# Reading a nanobody's interface with a DUF1307 protein

The starting design is a nanobody (VHH) that lays its CDR3 loop across helices and strands of its target, a DUF1307 domain-containing protein from Faecalicoccus.

Starting nanobody: QVQLVESGGGLVQAGGSLRLSCAASGFTISNYNVYWYRQAPGKEREWVAAINYSGSTTRYADSVKGRFTISRDNAKNTVYLQMNSLKPEDTAVYYCNVFKRVLFEPFIEYWGQGTQVTVSA

Target: MNGGVMEVSSDFEYNKDKDIILSQKQHTLITVSDQNTYDQMVQTFQASQQANDYKDIKGVSYSFENNDENLSIDETIDINFNTISSDDYHVMVNGQTDVKGTSSPIISATKTKENLESMGFVCEMQ

The two are predicted to dock like this:
């Protein structure tokens, strides 16, 4: 047992006419059942934040809160697609885009919805 | 299989230097942020240094700042920790770690087995 449950939701802003994502806000709640697993997870998230991994990335805001009582981490990632570089975005999606470089990525809203649905997400467009 | 292997530890006199290596296999380290941690007997593991995936940003714990330097050689799939002006309080097992958050997926984390550094007075 990896000792955990992960709940992920993302809200996107997009330009409907151009089919271009403008921003993304992702919430992730990670809950584990084992104290040792919890302690190690918190240490790793805290070390990453202490190292300022996200402070120097343009277009990304990152925060998390841990809850010792629930053995959980509540994480928020905000992305501004007019500001983030394609290189940085490529890393954040674990290499799942072909777009690289210092200019900001142009990401299709409809293709993103299709991809997320193939991963099992329920998606709604307004 | 994914593996991180540390090497270069040993016994050194106070004031001396060591260079630790962290070699990755089964994955390409160039897309990962890399961290060094250490753990002395009876103490909690503590973060020591970090280098981001491009090598453009390095960070250090206050206790090692100015003495330790982290670097990466992506062509060799390896990260280094140069430790200078070593003190007895630097005695610990040193661990290499990769950690990153990715969108829509669990975080990615791998640990090495550690290498012992002993600094004698």
């Amino acid at each position: 047992m990896n000792g955990g449950v992960m709940e992920v939701s993302s809200d996107f802003e997009y330009n409907k006419d151009k089919d271009i994502i403008l921003s993304q806000k992702q919430h992730t709640l990670i809950t584990v059942s084992d104290q040792n697993t919890y302690d190690q997870m918190v240490q790793t998230f805290q070390a990453s934040q202490q190292a300022n991994d996200y402070k120097d990335i343009k277009g990304v805001s990152y925060s998390f809160e841990n809850n010792d009582e629930n053995l959980s981490i509540d994480e928020t990632i905000d992305i501004n697609f007019n500001t983030i570089s394609s290189d940085d975005y490529h890393v954040m999606v674990n290499g799942q885009t072909d777009v690289k470089g210092t200019s900001s990525p142009i990401i299709s809203a409809t293709k993103t919805k299709e991809n997320l649905e193939s991963m099992g997400f329920v998606c709604e467009m307004q | 299989q994914v593996q991180l292997v540390e090497s270069g530890g040993g016994l050194v006199q106070a004031g001396g230097s060591l260079r630790l290596s962290c070699a990755a296999s089964g994955f390409t380290i160039s897309n990962y942020n890399v961290y060094w941690y250490r753990q002395a007997p009876g103490k909690e593991r503590e973060w020591v240094a970090a280098i981001n995936y491009s090598g453009s940003t390095t960070r250090y714990a206050d206790s090692v700042k100015g003495r330790f330097t982290i670097s990466r050689d992506n062509a060799k799939n390896t990260v280094y920790l140069q430790m200078n002006s070593l003190k007895p309080e630097d005695t610990a097992v040193y661990y290499c770690n990769v950690f990153k958050r990715v969108l829509f997926e669990p975080f990615i984390e791998y640990w090495g087995q550690g290498t012992q550094v002993t600094v004698s007075a």

Numbering runs sequentially along each chain, without an antibody scheme. In CDR3, Phe99, Leu103, Phe104 and Phe107 meet largely hydrophobic patches, while Arg101 pairs with target Glu75. CDR1 reaches target Asp53, CDR2 touches target Ala51 and Val91, and the framework leans on the helix bearing target Gln43 and Ala47.

Every structure and binding change here is computed rather than measured. Each mutant is made from, and compared with, the best design so far, called the incumbent. Swaps always refer to the binder.

## 1. p.Arg101Tyr and p.Glu109Ile

In CDR3, Arg101 forms a salt bridge with target Glu75, and Glu109 hydrogen-bonds to target Thr44. Would this mutant be expected to bind less well than the incumbent?

Yes, weaker binding is predicted. No reliable pose emerges. Losing the salt bridge may matter, but this pair of swaps cannot show which is responsible.

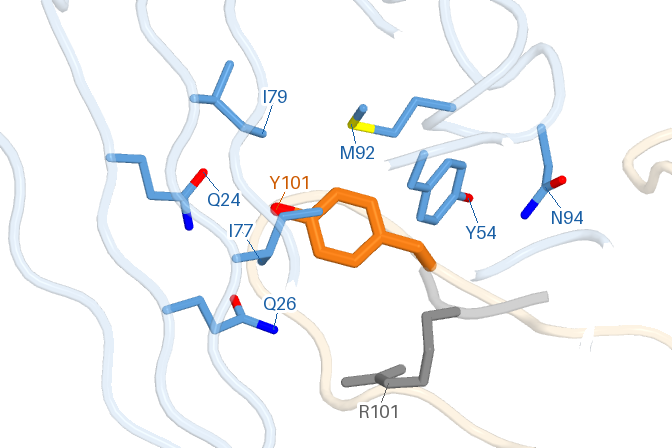
The p.Arg101Tyr swap, old side chain gray and new orange, with target residues including Gln26, Tyr54 and Met92 in blue. Throughout, dashed lines are the polar contacts of just the one model drawn; the text follows the consensus of the predictions, so the two can differ.

## 2. p.Phe99Leu and p.Phe107Val

Binder Phe99 rests against target Thr44, Phe45 and Ser48, and binder Phe107 against target Ile30, Met41 and Phe45. Does predicted binding get worse or better with these swaps?

Worse, the prediction says. The mutant cannot be placed with confidence. Smaller aliphatic side chains probably fill the space around target Phe45 less well, though neither swap is tested alone.

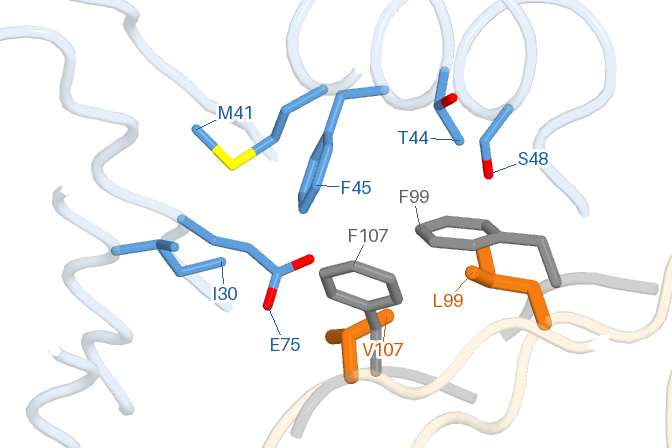
The p.Phe99Leu and p.Phe107Val swaps with target Ile30, Met41, Thr44 and Phe45.

## 3. p.Arg101Gly

Glycine removes the CDR3 side chain that pairs with target Glu75. Is this mutant modelled as a worse binder than the incumbent?

Yes, it is predicted to bind worse. Its pose is uncertain. The missing charge pair is a likely cause, and glycine may also loosen the loop.

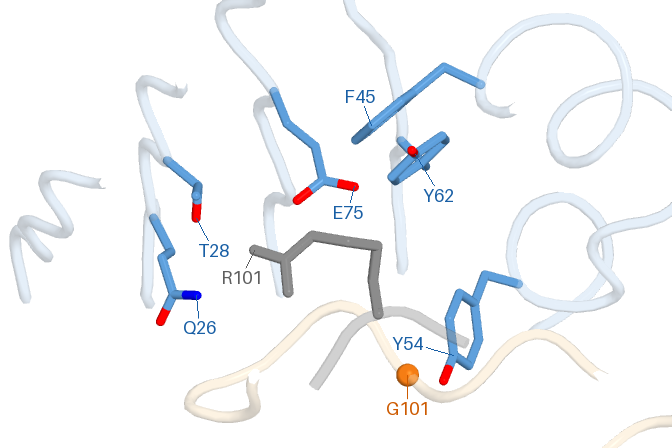
The p.Arg101Gly swap with target Thr28, Tyr54 and Glu75.

## 4. p.Leu103Gly

Binder Leu103 nestles among target Ile77, Ile79 and Met92, and its backbone hydrogen-bonds to that methionine's backbone. Does glycine represent an improvement?

No, a predicted regression. No dependable pose results. Glycine can still make backbone hydrogen bonds, so lost hydrophobic packing or added flexibility is the likelier explanation.

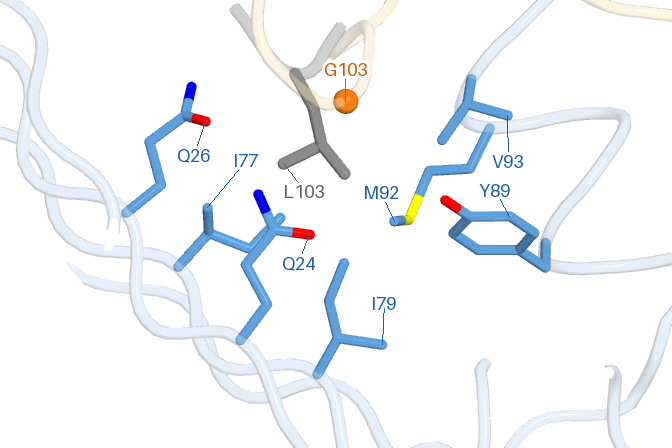
The p.Leu103Gly swap with target Ile77, Ile79 and Met92.

## 5. p.Val102Gly and p.Leu103Ser

Binder Val102 touches target Asn94, while binder Leu103 lies against target Ile77, Ile79 and Met92. Are these CDR3 swaps harmful or helpful?

Harmful, as modelled. The binding geometry is unresolved. Small, polar serine seems ill suited to a hydrophobic patch, although the glycine could contribute too.

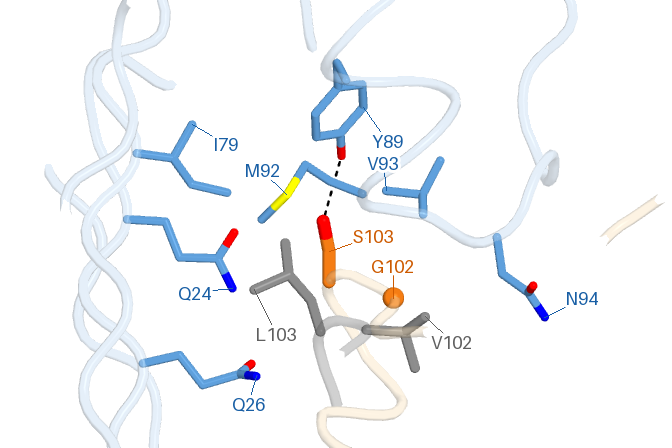
The p.Val102Gly and p.Leu103Ser swaps with target Ile79, Met92 and Asn94.

## 6. p.Phe104Leu

In CDR3, Phe104 contacts target Ser10, Phe12, Gln26, Leu116 and Phe121. Is the leucine mutant predicted to lose affinity?

No, predicted affinity is about the same, and the incumbent stays. Leucine touches target Gln26 and Leu116 and hydrogen-bonds through its backbone to that glutamine, while binder Phe107 loses target Met41. A smaller hydrophobic side chain apparently suffices here.

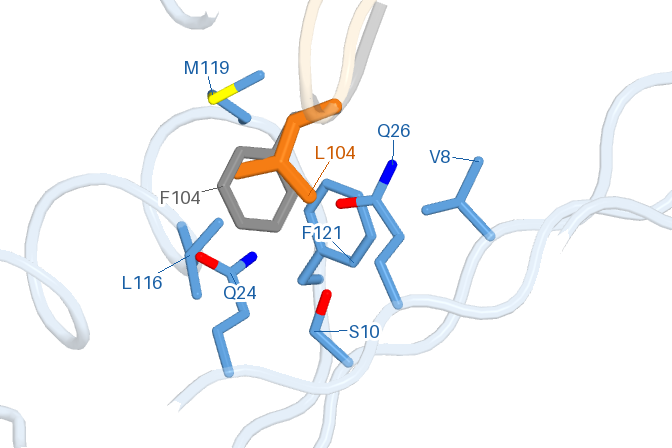
The p.Phe104Leu swap with target Ser10, Gln26, Leu116 and Phe121.

## 7. p.Arg101Tyr

The arginine paired with target Glu75 again becomes tyrosine, this time as the only swap. Is weaker binding than the incumbent's to be expected?

Yes, weaker binding is expected. There is no trustworthy pose, but this swap evidently does harm by itself, plausibly because neutral tyrosine cannot form a salt bridge.

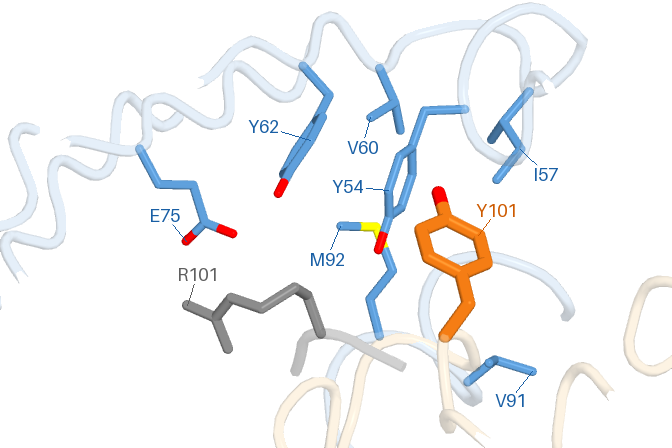
The p.Arg101Tyr mutant laid onto the earlier design's pose, with target Tyr54, Tyr62 and Glu75.

## 8. p.Asn33Arg and p.Glu109Ile

Asn33 in CDR1 touches target Asp53, and Glu109 in CDR3 touches and hydrogen-bonds to target Thr44. Does computed binding get worse or better with this mutant?

Far better, by prediction, and it becomes the incumbent. Binder Arg33 forms a salt bridge with target Asp53, and binder Ile109 settles against target Met1, Met41 and Thr44. Charge pairing and hydrophobic packing could both help, but the swaps arrive together.

Elsewhere, binder Tyr37 and Asn97 gain hydrogen bonds to the target's Gln43 backbone and Thr44, respectively. Binder Tyr53 reaches target Gly95, while binder Arg45 loses its hydrogen bonds to target Gln43.

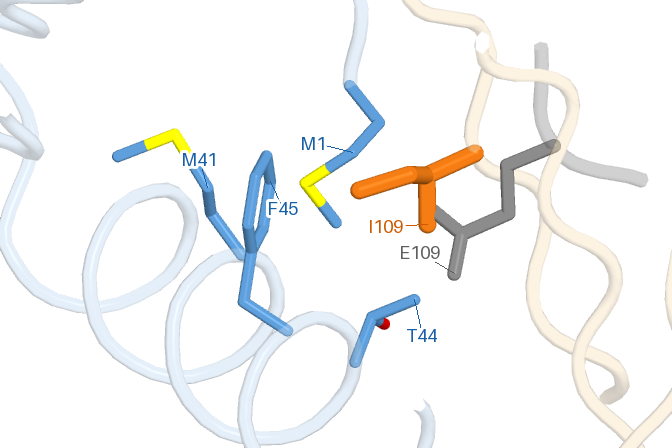
The p.Glu109Ile swap with target Met1, Met41, Thr44 and Phe45.

## 9. p.Arg101Ile

In the new incumbent, Arg101 hydrogen-bonds to target Thr28 and still pairs with target Glu75. Is the nanobody predicted to be a worse binder with isoleucine here?

Yes, it is expected to bind far worse. Isoleucine contacts target Tyr54 and Tyr62 instead, and binder Tyr35, Tyr37 and Arg59 lose contacts along the target helix. Hydrophobic contact seems a poor substitute for arginine's polar bonds.

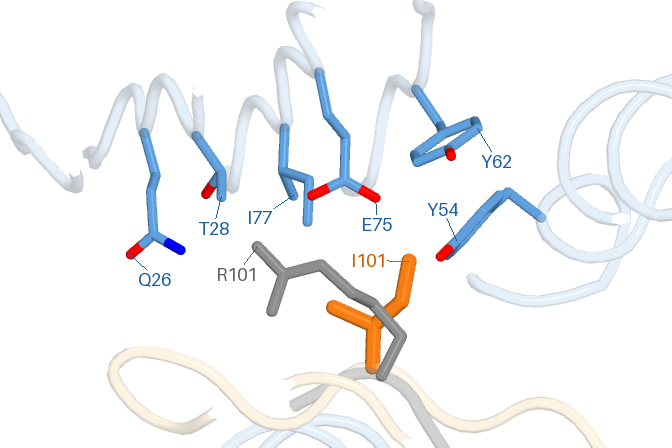
The p.Arg101Ile swap with target Thr28, Tyr54, Tyr62 and Glu75.

## 10. p.Lys100Arg

Lys100 in CDR3 only grazes target Asn94. Does arginine represent an improvement?

Yes, a predicted improvement, and the swap is carried forward. Arginine hydrogen-bonds to the backbone of target Asn94, probably helped by its longer reach and additional donors. Binder Arg45 regains a hydrogen bond to target Gln43, though binder Phe104 loses target Phe12 and Gln24.

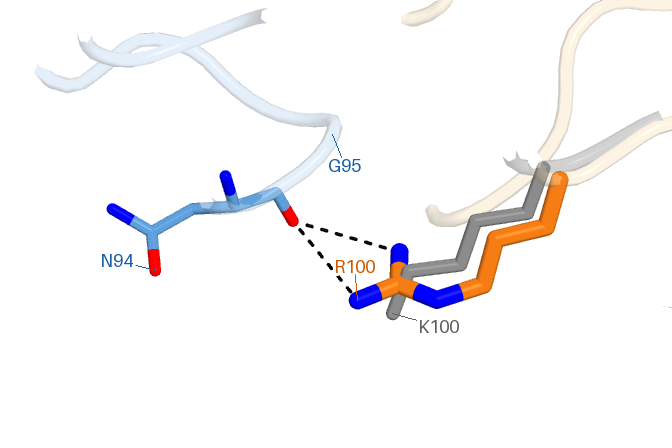
The p.Lys100Arg swap with target Asn94 and Gly95.

## 11. p.Tyr53Thr

Tyr53 in CDR2 lies against target Val91 and Gly95. Is threonine harmful or helpful?

Harmful, according to the prediction. Threonine merely brushes target Gly95 and Gln96, and binder Arg45 loses its hydrogen bond to target Gln43. The short side chain probably cannot span the gap that the ring fills.

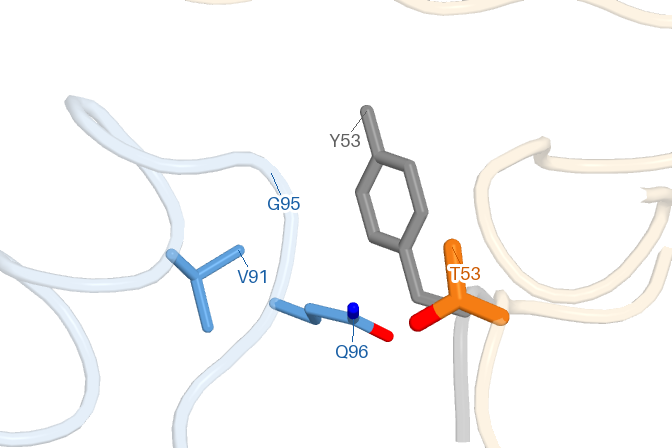
The p.Tyr53Thr swap with target Val91, Gly95 and Gln96.

## 12. p.Arg100His and p.Val102Tyr

Binder Arg100 bonds to the backbone of target Asn94, and binder Val102 touches target Val93 and Asn94. Is this mutant expected to lose affinity?

Yes, a large loss is predicted. No convincing pose is found. Histidine may fall short of the target backbone, or tyrosine may crowd the valine's site; their effects cannot be separated.

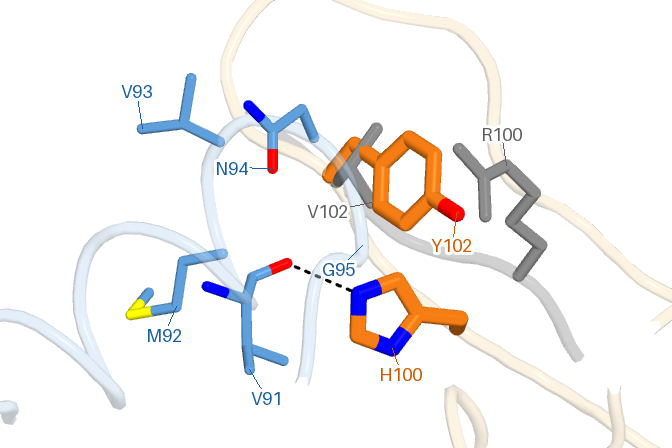
The p.Arg100His and p.Val102Tyr swaps with target Val93, Asn94 and Gly95.

## 13. p.Glu105Pro

Glu105 in CDR3 makes only glancing contact with target Met6. Would the proline mutant be expected to bind less well than the incumbent?

Yes, far weaker binding is predicted. The pose is uncertain, and so slight a contact does not explain the loss. Proline restricts the backbone and lacks an amide hydrogen, so it may distort the loop.

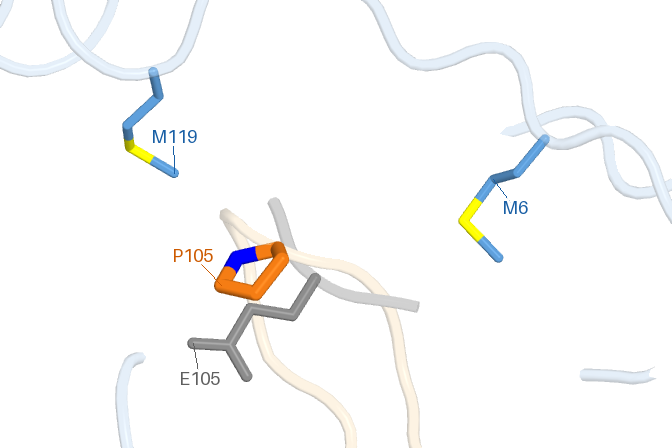
The p.Glu105Pro swap with target Met6 and Met119.

## 14. p.Phe107Arg

Binder Phe107 now sits among target Met1, Ile30, Met41 and Phe45. Does modelled binding get worse or better with arginine?

Far worse, as computed. The mutant has no reliable placement. Trading an aromatic ring for a charge in such nonpolar surroundings probably sacrifices packing and adds a cost for shedding water.

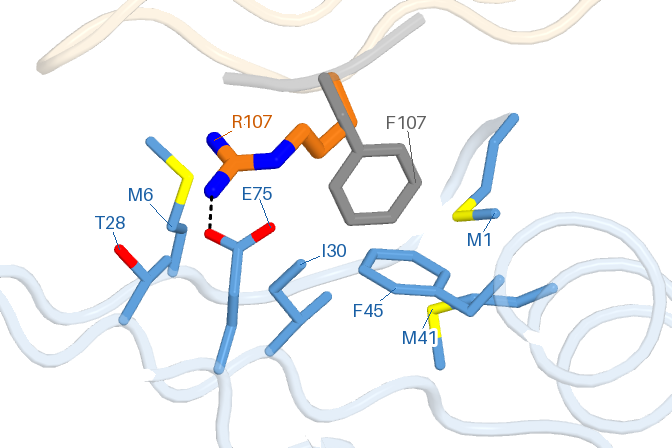
The p.Phe107Arg swap with target Met1, Ile30, Met41 and Phe45.

## 15. p.Tyr35Leu

Tyr35 in CDR1 rests on target Ala47 and Ser48 and hydrogen-bonds to target Asp53. Is the leucine mutant expected to be a worse binder than the incumbent?

Yes, it is predicted to bind far worse. Its contacts cannot be assigned confidently. Leucine has neither the flat ring nor the hydroxyl, and either loss could matter.

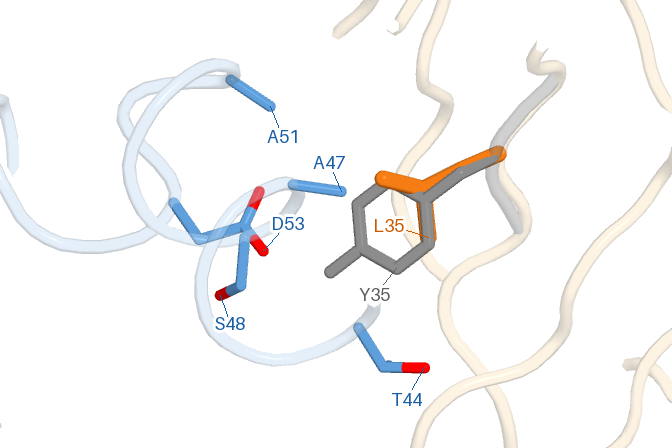
The p.Tyr35Leu mutant laid onto the earlier design's pose, with target Ala47, Ser48 and Asp53.

## 16. p.Ser30Tyr and p.Leu103Val

Ser30 in CDR1 scarcely reaches target Gln96, while Leu103 in CDR3 contacts target Ile77, Met92 and Val93. Does this mutant represent an improvement?

No, a modelled regression. The tyrosine finds no lasting partner. Valine keeps the backbone hydrogen bond and packing with target Met92 but loses target Ile77 and Val93. Among other shifts, binder Asn31 loses its hydrogen bond to target Gln96. Valine's shorter reach would fit the earlier results at this position, though the tyrosine may share the blame.

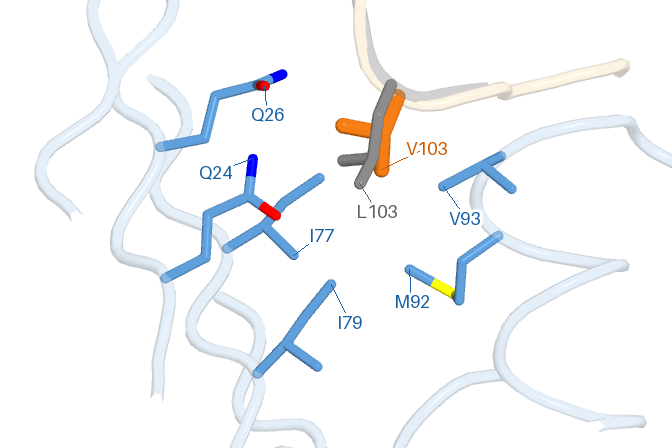
The p.Leu103Val swap with target Ile77, Met92 and Val93.

## 17. p.Arg33Asn

Binder Arg33, which forms a salt bridge with target Asp53, returns to the starting asparagine. Is this harmful or helpful?

Very harmful, the prediction suggests. Asparagine hydrogen-bonds to target Asp53, but the salt bridge is gone, and binder Asn31 and Tyr53 lose contacts with target Gln96 and Gly95. This reversal isolates the arginine's contribution, which probably comes from its charge. The separate value of binder Ile109 remains unknown.

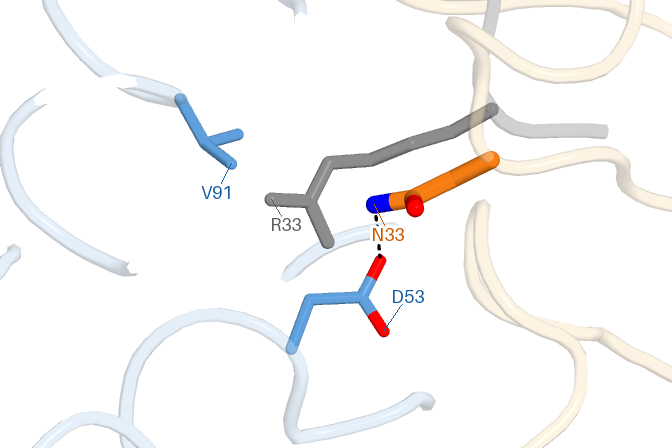
The p.Arg33Asn swap with target Asp53 and Val91.

## 18. p.Arg101Phe

Phenylalanine replaces the CDR3 arginine that bonds to target Thr28 and Glu75. Is this mutant expected to lose affinity?

Yes, predicted affinity falls sharply. The ring lies against target Tyr54, Ile57, Val91 and Met92, while binder Arg100 takes over the bonds to target Thr28 and Glu75. Binder Asn31, Tyr35 and Trp47 all lose contacts. The charge pair apparently needs to come from binder position 101, perhaps because supplying it from next door shifts the rest of the interface.

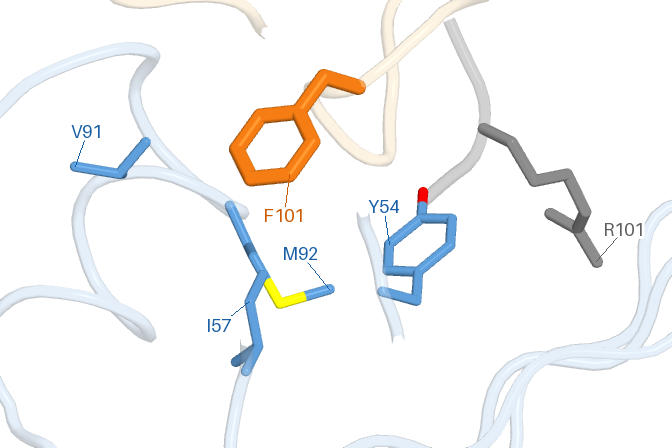
The p.Arg101Phe swap, with the old binder laid onto the new pose, beside target Tyr54, Ile57, Val91 and Met92.

## The final design and what the target wants

The best design is mutant 10, carrying p.Asn33Arg, p.Lys100Arg and p.Glu109Ile. It is predicted to bind far better than the starting design, with moderate confidence in the modelled interface.

Final nanobody: QVQLVESGGGLVQAGGSLRLSCAASGFTISNYRVYWYRQAPGKEREWVAAINYSGSTTRYADSVKGRFTISRDNAKNTVYLQMNSLKPEDTAVYYCNVFRRVLFEPFIIYWGQGTQVTVSA

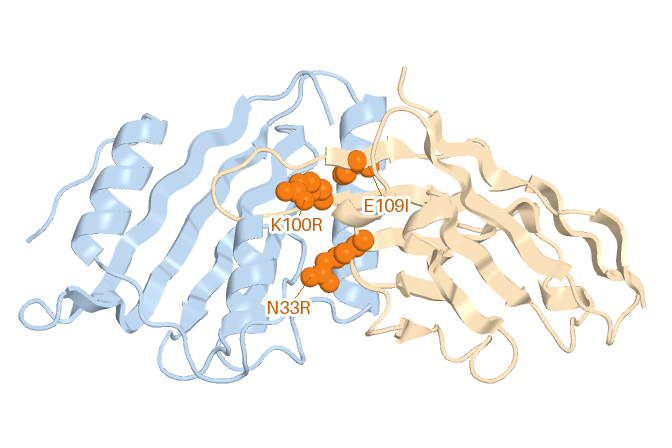
The whole final complex, target pale blue and binder pale orange, with side chains that differ from the start as orange spheres.

The predictions favor well-placed arginines: binder Arg33 facing target Asp53, binder Arg101 facing target Glu75 and Thr28, and binder Arg100 reaching the backbone of target Asn94.

They also favor substantial hydrophobic side chains in CDR3. Binder Leu103 suits target Ile77, Met92 and Val93, and binder Phe107 suits the patch around target Phe45. Binder Phe99 and Ile109 fit this picture, though neither is tested alone, and position 104 accepts leucine or phenylalanine. Outside CDR3, tyrosine is preferred at binder position 35, where it combines packing with a hydrogen bond, and at position 53, where it reaches target Val91.

On the binder, the predictions argue against uncharged replacements at 33 or 101, smaller side chains at 35, 53 or 103, arginine at 107, and proline at 105.